Editing a nanobody against ribosomal protein bL20

The target is large ribosomal subunit protein bL20 from Mycolicibacterium smegmatis.

Target sequence: MARVKRALNAQKKRRTVLKASKGYRGQRSRLYRKAKEQQLHSLTYAYRDRRARKGEFRKLWISRINAAARANDITYNRLIQGLKAAGVEVDRKNLAELAVSDPAAFTALVDVARAALPEDVNAPSGEAA

Starting nanobody, numbered sequentially along the chain: QVQLQESGGGLVQPGGSLRLSCAASGYISDDAVMNWVRQAPGEGREWVSGIRVGDGKTYYADSVKGRFTIARDNVKNTLYLLMDSLKSDDTAVYYCARIDMYYDSSRIFVYWGQGTQVTVSS

Predicted starting complex, target first:
């Protein structure tokens, strides 16, 4: 029994010191801030580059999908909503590639999406609205 | 190698019925959508019906809703289109189309059959 109590005491004491250590803040806070600053600077540049490049490709894919959807009398947002309602999981890159490589297959997916959309009195009517 | 083979087309009178079949070989992903698409003379392709393989949900163009039924036999790996109350406007070449979406490879593969002629005339 005493051995268990001592182990519990040591664990609790260690946690208390970590939470309440003000001297720890004084000196290690200065070193931590310098190391954190360098890490954040490096991660920020790499993260921003990857995010910007992905955003450029995504804009291209969405633009292609928009053009193909317009040719099939559906908006991009309705197409994505309809595909989701039909349980068709496809990313924008592959959907955009399909629109170019096999327009008839893309049209079939559009029609599945259109048929999966619920009838809605307030649904956007494309050009007829 | 997926191969799609349609059959069951023919000449039928208005009000008649036909059953189209599309035999497929190989594995079919649960994420696939199988479709019937038709093309009348001098016109573009018109989507008729689709079925999602994984959950069996069916979808129909308004022009055939209530008259046509799409079904799939998972054991025989065969897609069917039951066509009832046929009209002259249904005269077309009917194509089977399979669109596979592989979740882990993020690729789309499209397979088209050769088509089967359906002629509705008195």

Every structure and binding outcome here is computed rather than measured.

Trial 1. Is R52N/V53T/K57R bad news for binding? In the binder's CDR2, R52 touches target G87 and hydrogen-bonds to its backbone, while V53 and K57 make no lasting contact.

Prediction: No, binding improves, and this becomes the baseline. N52 and R57 bond to the backbone of target A86 and A85, respectively, and binder V33 gains target V88 and L109. Anchoring that helix end may help, though no edit can be singled out.

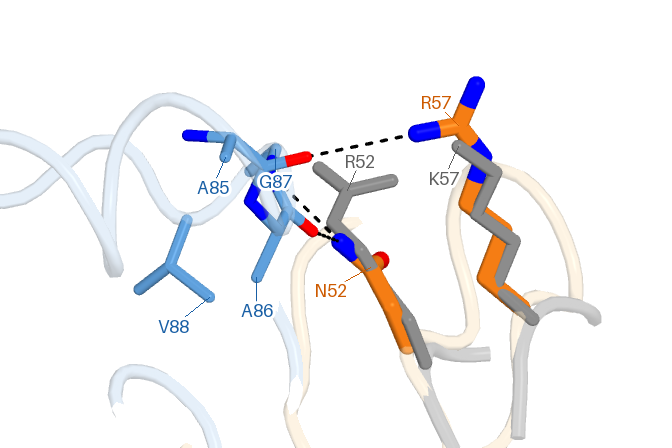
R52N/K57R near target A85 to V88, with old side chains gray, new ones orange and target residues blue. In every panel, a dashed line is a polar contact in that particular model; a bond that most other predictions lack is treated as absent in the text.

Trial 2. Should I expect D55V/S106N/R107Y/I108L to boost binding? D55 grazes target A86. In CDR3, S106 bonds through its backbone to target N94, R107 brushes that residue, and I108 rests against target V90, N94 and L98.

Prediction: No, expect little change, so the baseline stays. In a shifted pose, V55 reaches target G87, N106 adds target D91, and Y107 meets target Q38, Q39 and S42. L108 loses target V90, perhaps offsetting those gains.

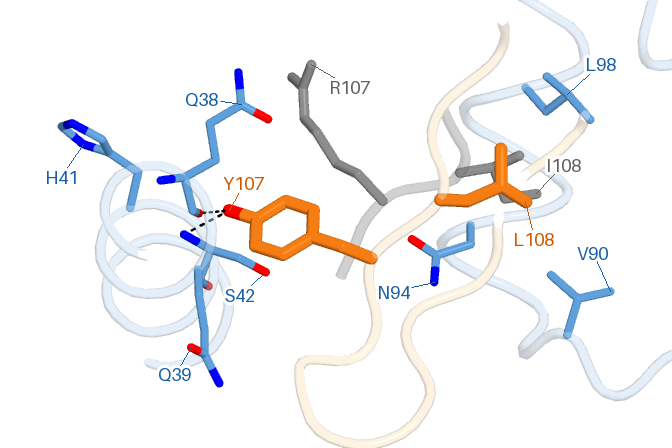
R107Y/I108L near target Q38, S42, V90, N94 and L98, with the old binder overlaid on the new pose.

Trial 3. Can I order N52R/T53V/R57K/V110P without losing binding? N52 and R57 hold the backbone of target A86 and A85, T53 has no steady partner, and V110 in CDR3 touches target A105.

Prediction: No, binding likely drops sharply, and no reliable pose emerges. This is the starting sequence plus V110P, which suggests that proline, lacking a backbone NH, distorts the base of CDR3.

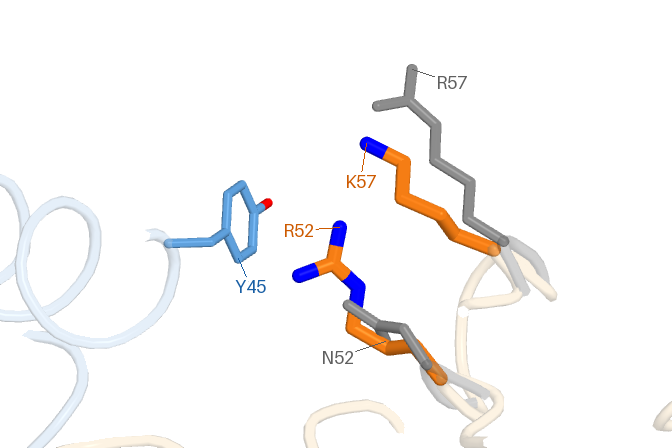
N52R/R57K and target Y45, with the old binder overlaid on the new pose.

Trial 4. How is binding affected by N35W/R57S/S106Q/I108H? N35 in CDR1 skims target A108 and V112, R57 and S106 bond to target A85 and N94, and I108 covers target V90, N94 and L98.

Prediction: Very negatively. The placement is too uncertain to read contacts from. Tryptophan may crowd the interface, and polar histidine may suit the greasy patch poorly.

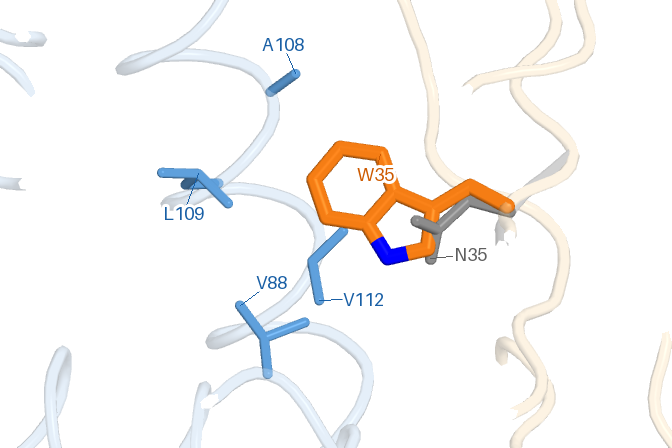
N35W near target V88, A108, L109 and V112, with the old binder overlaid on the new pose.

Trial 5. What's the verdict on R107V? This CDR3 arginine only brushes target N94.

Prediction: Slightly unfavourable. Valine also just brushes it. Binder S105 gains bonds to target E89 and N94, but binder I108 loses target V90, so a small loop rearrangement may cost useful packing.

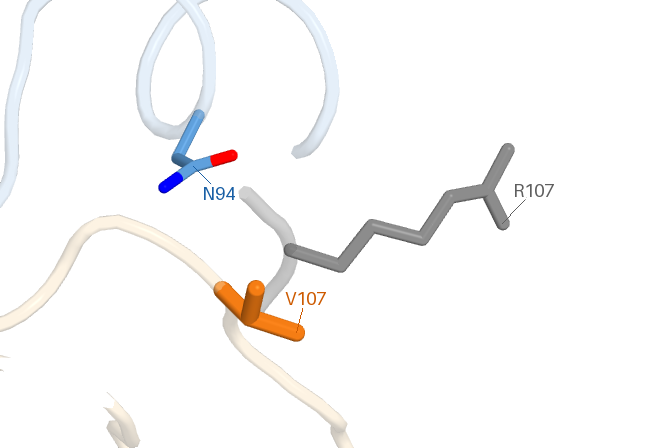
R107V beside target N94.

Trial 6. Is N35L favourable or unfavourable for binding? N35 lightly touches target A108 and V112.

Prediction: Unfavourable. Leucine packs against target A108 and other contacts appear, but binder S106 loses its bond to target N94. Added bulk here may unsettle CDR3.

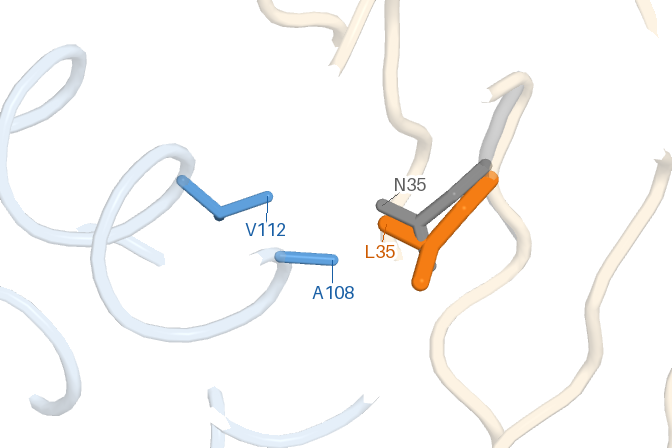
N35L beside target A108 and V112.

Trial 7. Is N52R/T53V/S106G/R107K bad news for binding? N52 bonds to target A86, T53 has no steady partner, and S106 bonds to target N94, which R107 grazes.

Prediction: Yes, binding suffers. R52 bonds to the backbone of target A86 and G87, while G106 and K107 keep the old contacts. Binder V33 loses target V88 and L109, and binder Y59 loses target A86. The long arginine may disturb its neighbours' packing.

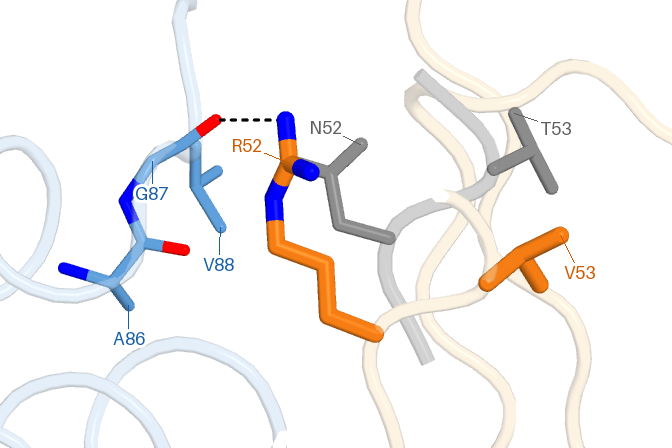
N52R/T53V near target A86, G87 and V88.

Trial 8. Should I expect N35M/I99S/I108F to boost binding? N35 skims target A108 and V112. In CDR3, I99 lies against target A105 and L109, and I108 against target V90, N94 and L98.

Prediction: No, expect a steep decline, with no dependable pose. Serine probably gives up hydrophobic packing, and the two larger residues may not fit, but their effects cannot be separated.

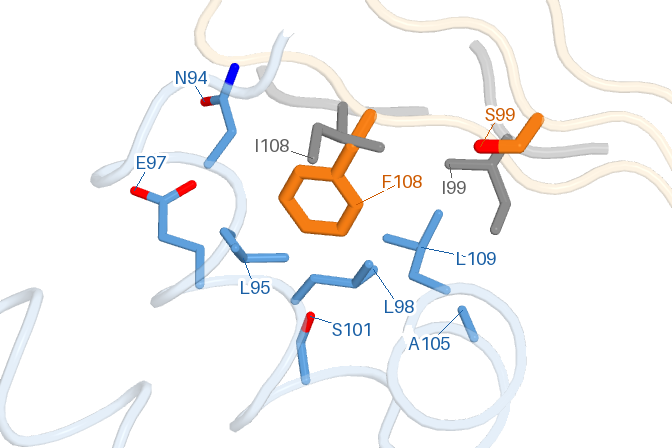
I99S/I108F near target N94, L98, A105 and L109.

Trial 9. Can I order S106G without losing binding? S106 uses its backbone to bond to target N94.

Prediction: Yes, binding should improve slightly, and the edit joins the baseline. The bond survives, since it needs no side chain, although binder V33 loses target V88. The contacts don't explain the gain; glycine may simply ease the loop's turn.

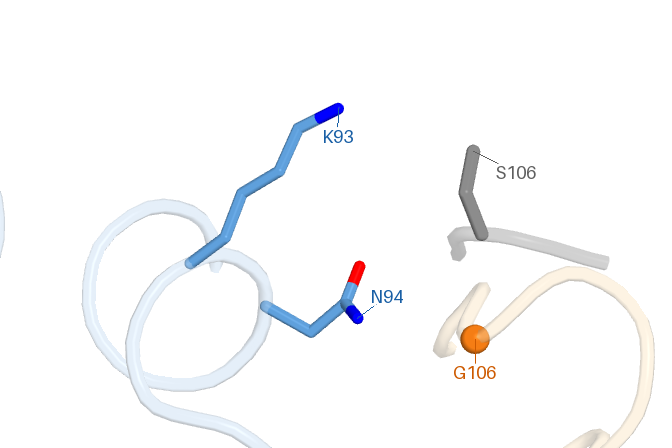
S106G beside target K93 and N94.

Trial 10. How is binding affected by N52Y/D55Y/I99L/Y103K? N52 now bonds to target A86 and G87, D55 grazes target A86, I99 meets target A105 and L109, and Y103 in CDR3 leans on target E89.

Prediction: Hardly at all, and the baseline stays. Y52 bonds to target G87 and packs against it and V88, while L99 keeps isoleucine's partners. Y55 has no steady contact, K103 only grazes target E89, and binder R57 and Y59 release target A85 and A86. Gains and losses may cancel.

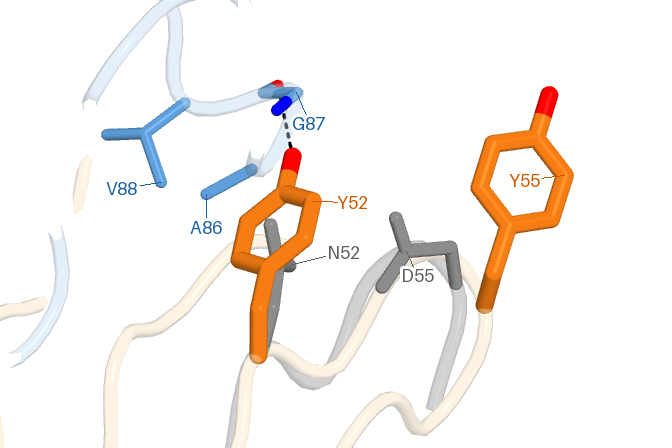
N52Y/D55Y near target A86, G87 and V88.

Trial 11. What's the verdict on I28T/V33I/G54N/D104P? V33 in CDR1 touches target L109. I28, G54 and D104, one in each CDR, have no steady target contact.

Prediction: Favourable. Binding improves, and all four edits enter the baseline. I33 packs against target V88 instead, and binder Y103 gains a bond to the backbone of target E89. The other three still make no steady contact, though proline may stiffen CDR3 helpfully. No single edit can take the credit.

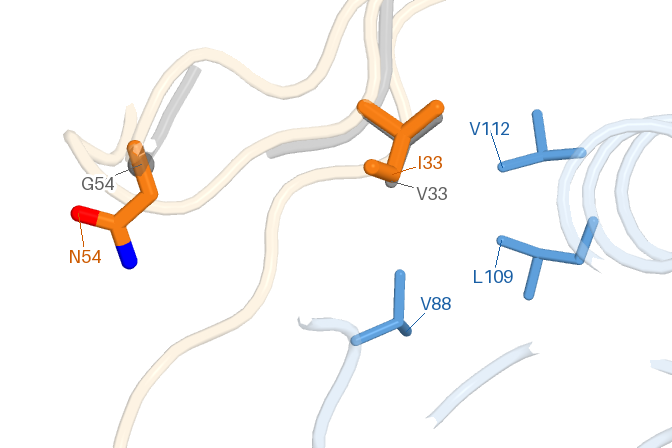
V33I/G54N with target V88, L109 and V112.

Trial 12. Is N52R/R57K/R107K favourable or unfavourable? N52 and R57 bond to target A86 and A85, and R107 grazes target N94.

Prediction: Unfavourable. R52 bonds to target A86 and G87 and touches target V88, but K57 loses its anchor, and K107 adds nothing. Binder Y59 and Y103 leave target A86 and E89, so the losses probably outweigh the new contacts.

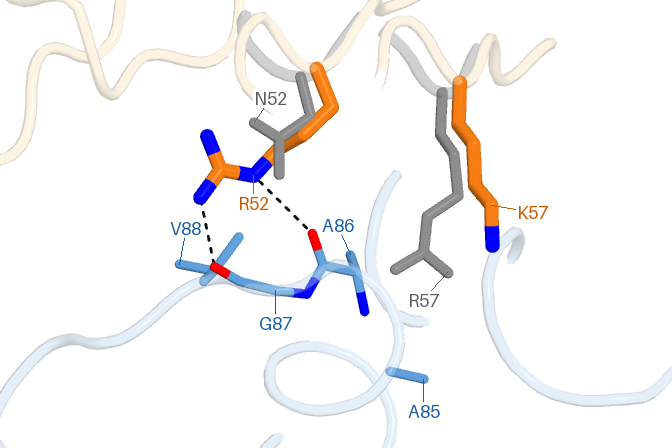
N52R/R57K near target A85 to V88.

Trial 13. Is I33T/N52R/R107K bad news for binding? I33 sits against target V88, N52 bonds to target A86, and R107 brushes target N94.

Prediction: No, it's neutral news, and the baseline stays. T33 meets target L109 and V112, R52 engages target A86, G87 and V88, and K107 remains peripheral. Binder Y59 and Y103 keep their contacts, perhaps because the smaller threonine leaves room for arginine.

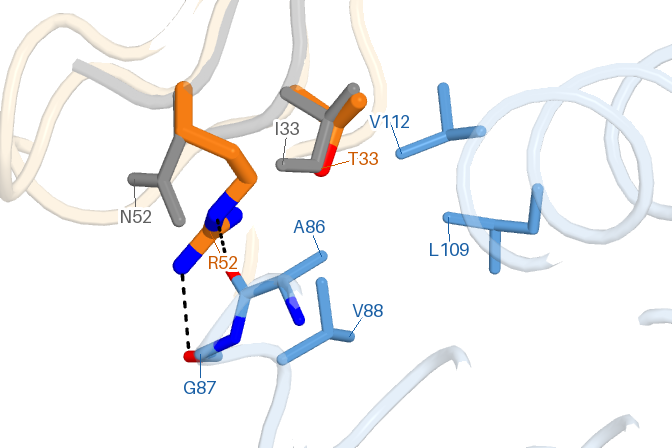
I33T/N52R near target A86, G87, V88, L109 and V112.

Trial 14. Should I expect M34T/N52Y/P104G/F109R to boost binding? N52 bonds to target A86, while binder M34, P104 and F109 lack steady target contacts.

Prediction: No, expect a large decline. Y52 bonds to target G87, and G104 to the backbone of target L40 and L43, but binder Y59, M101 and Y103 each lose an interaction. T34 and R109 gain no partner, and may weaken the nanobody's own core and loop support.

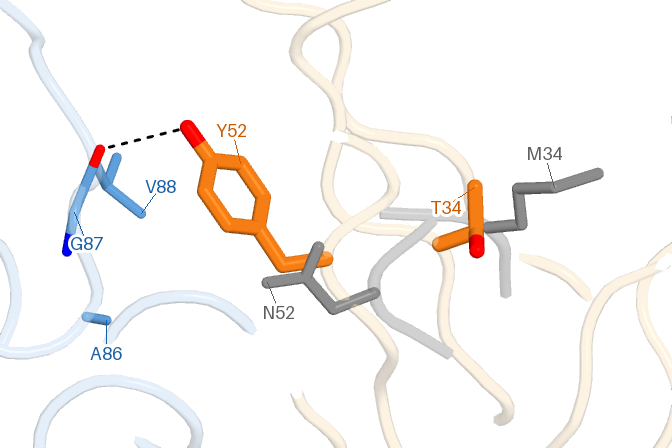
M34T/N52Y with target A86, G87 and V88.

Trial 15. Can I order N52R alone without losing binding? N52 bonds to the backbone of target A86.

Prediction: No, binding likely drops. R52 again engages target A86, G87 and V88, but binder Y59 and Y103 lose target A86 and E89, and binder D62 nears the like-charged target E127. With I33 retained, arginine seems to displace more useful contacts than it adds.

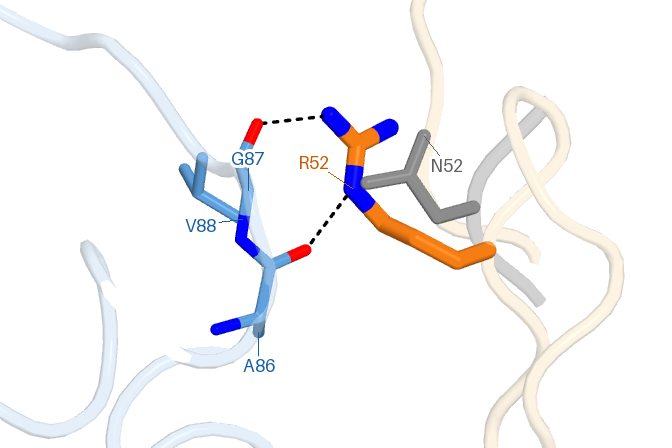
N52R beside target A86, G87 and V88.

The best design comes from trial 11 and carries I28T/V33I/R52N/V53T/G54N/K57R/D104P/S106G. It is predicted to bind far better than the start, with a confidently modelled interface.

Final sequence: QVQLQESGGGLVQPGGSLRLSCAASGYTSDDAIMNWVRQAPGEGREWVSGINTNDGRTYYADSVKGRFTIARDNVKNTLYLLMDSLKSDDTAVYYCARIDMYYPSGRIFVYWGQGTQVTVSS

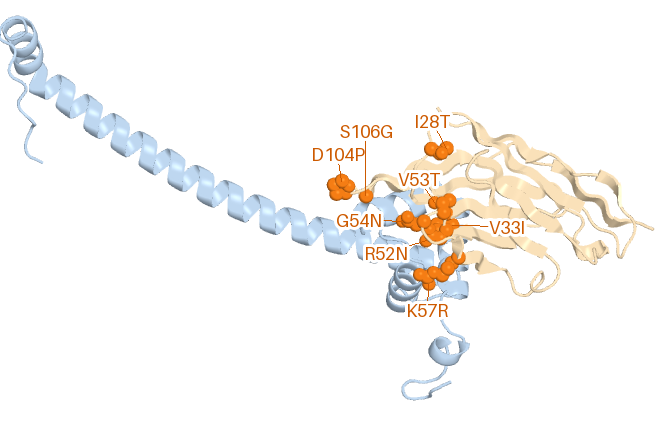
The final complex, with the target pale blue, the binder pale orange and changed side chains as orange spheres.

The predictions favour a hydrophobic binder face against this target's small nonpolar side chains. Aliphatic I33, I99, M101, I108 and V110 cover target V88, V90, L98, A105 and L109. Aromatic W47, Y59 and W112 line the target helix from A104 to A116, and binder W112 also bonds to target D102.

Around that face, they favour hydrogen bonds from binder N52, R57 and Y103 to the backbone of target A86, A85 and E89. Glycine is enough at binder position 106, whose backbone holds target N94.

On the binder, they argue against leucine at 35, arginine at 52 alongside I33, and proline at 110. Combinations that put a ring at 108, serine at 99, or polar residues at 34 and 109 also fare badly, though the blame is shared. Extra contacts seem to help little when they cost existing packing.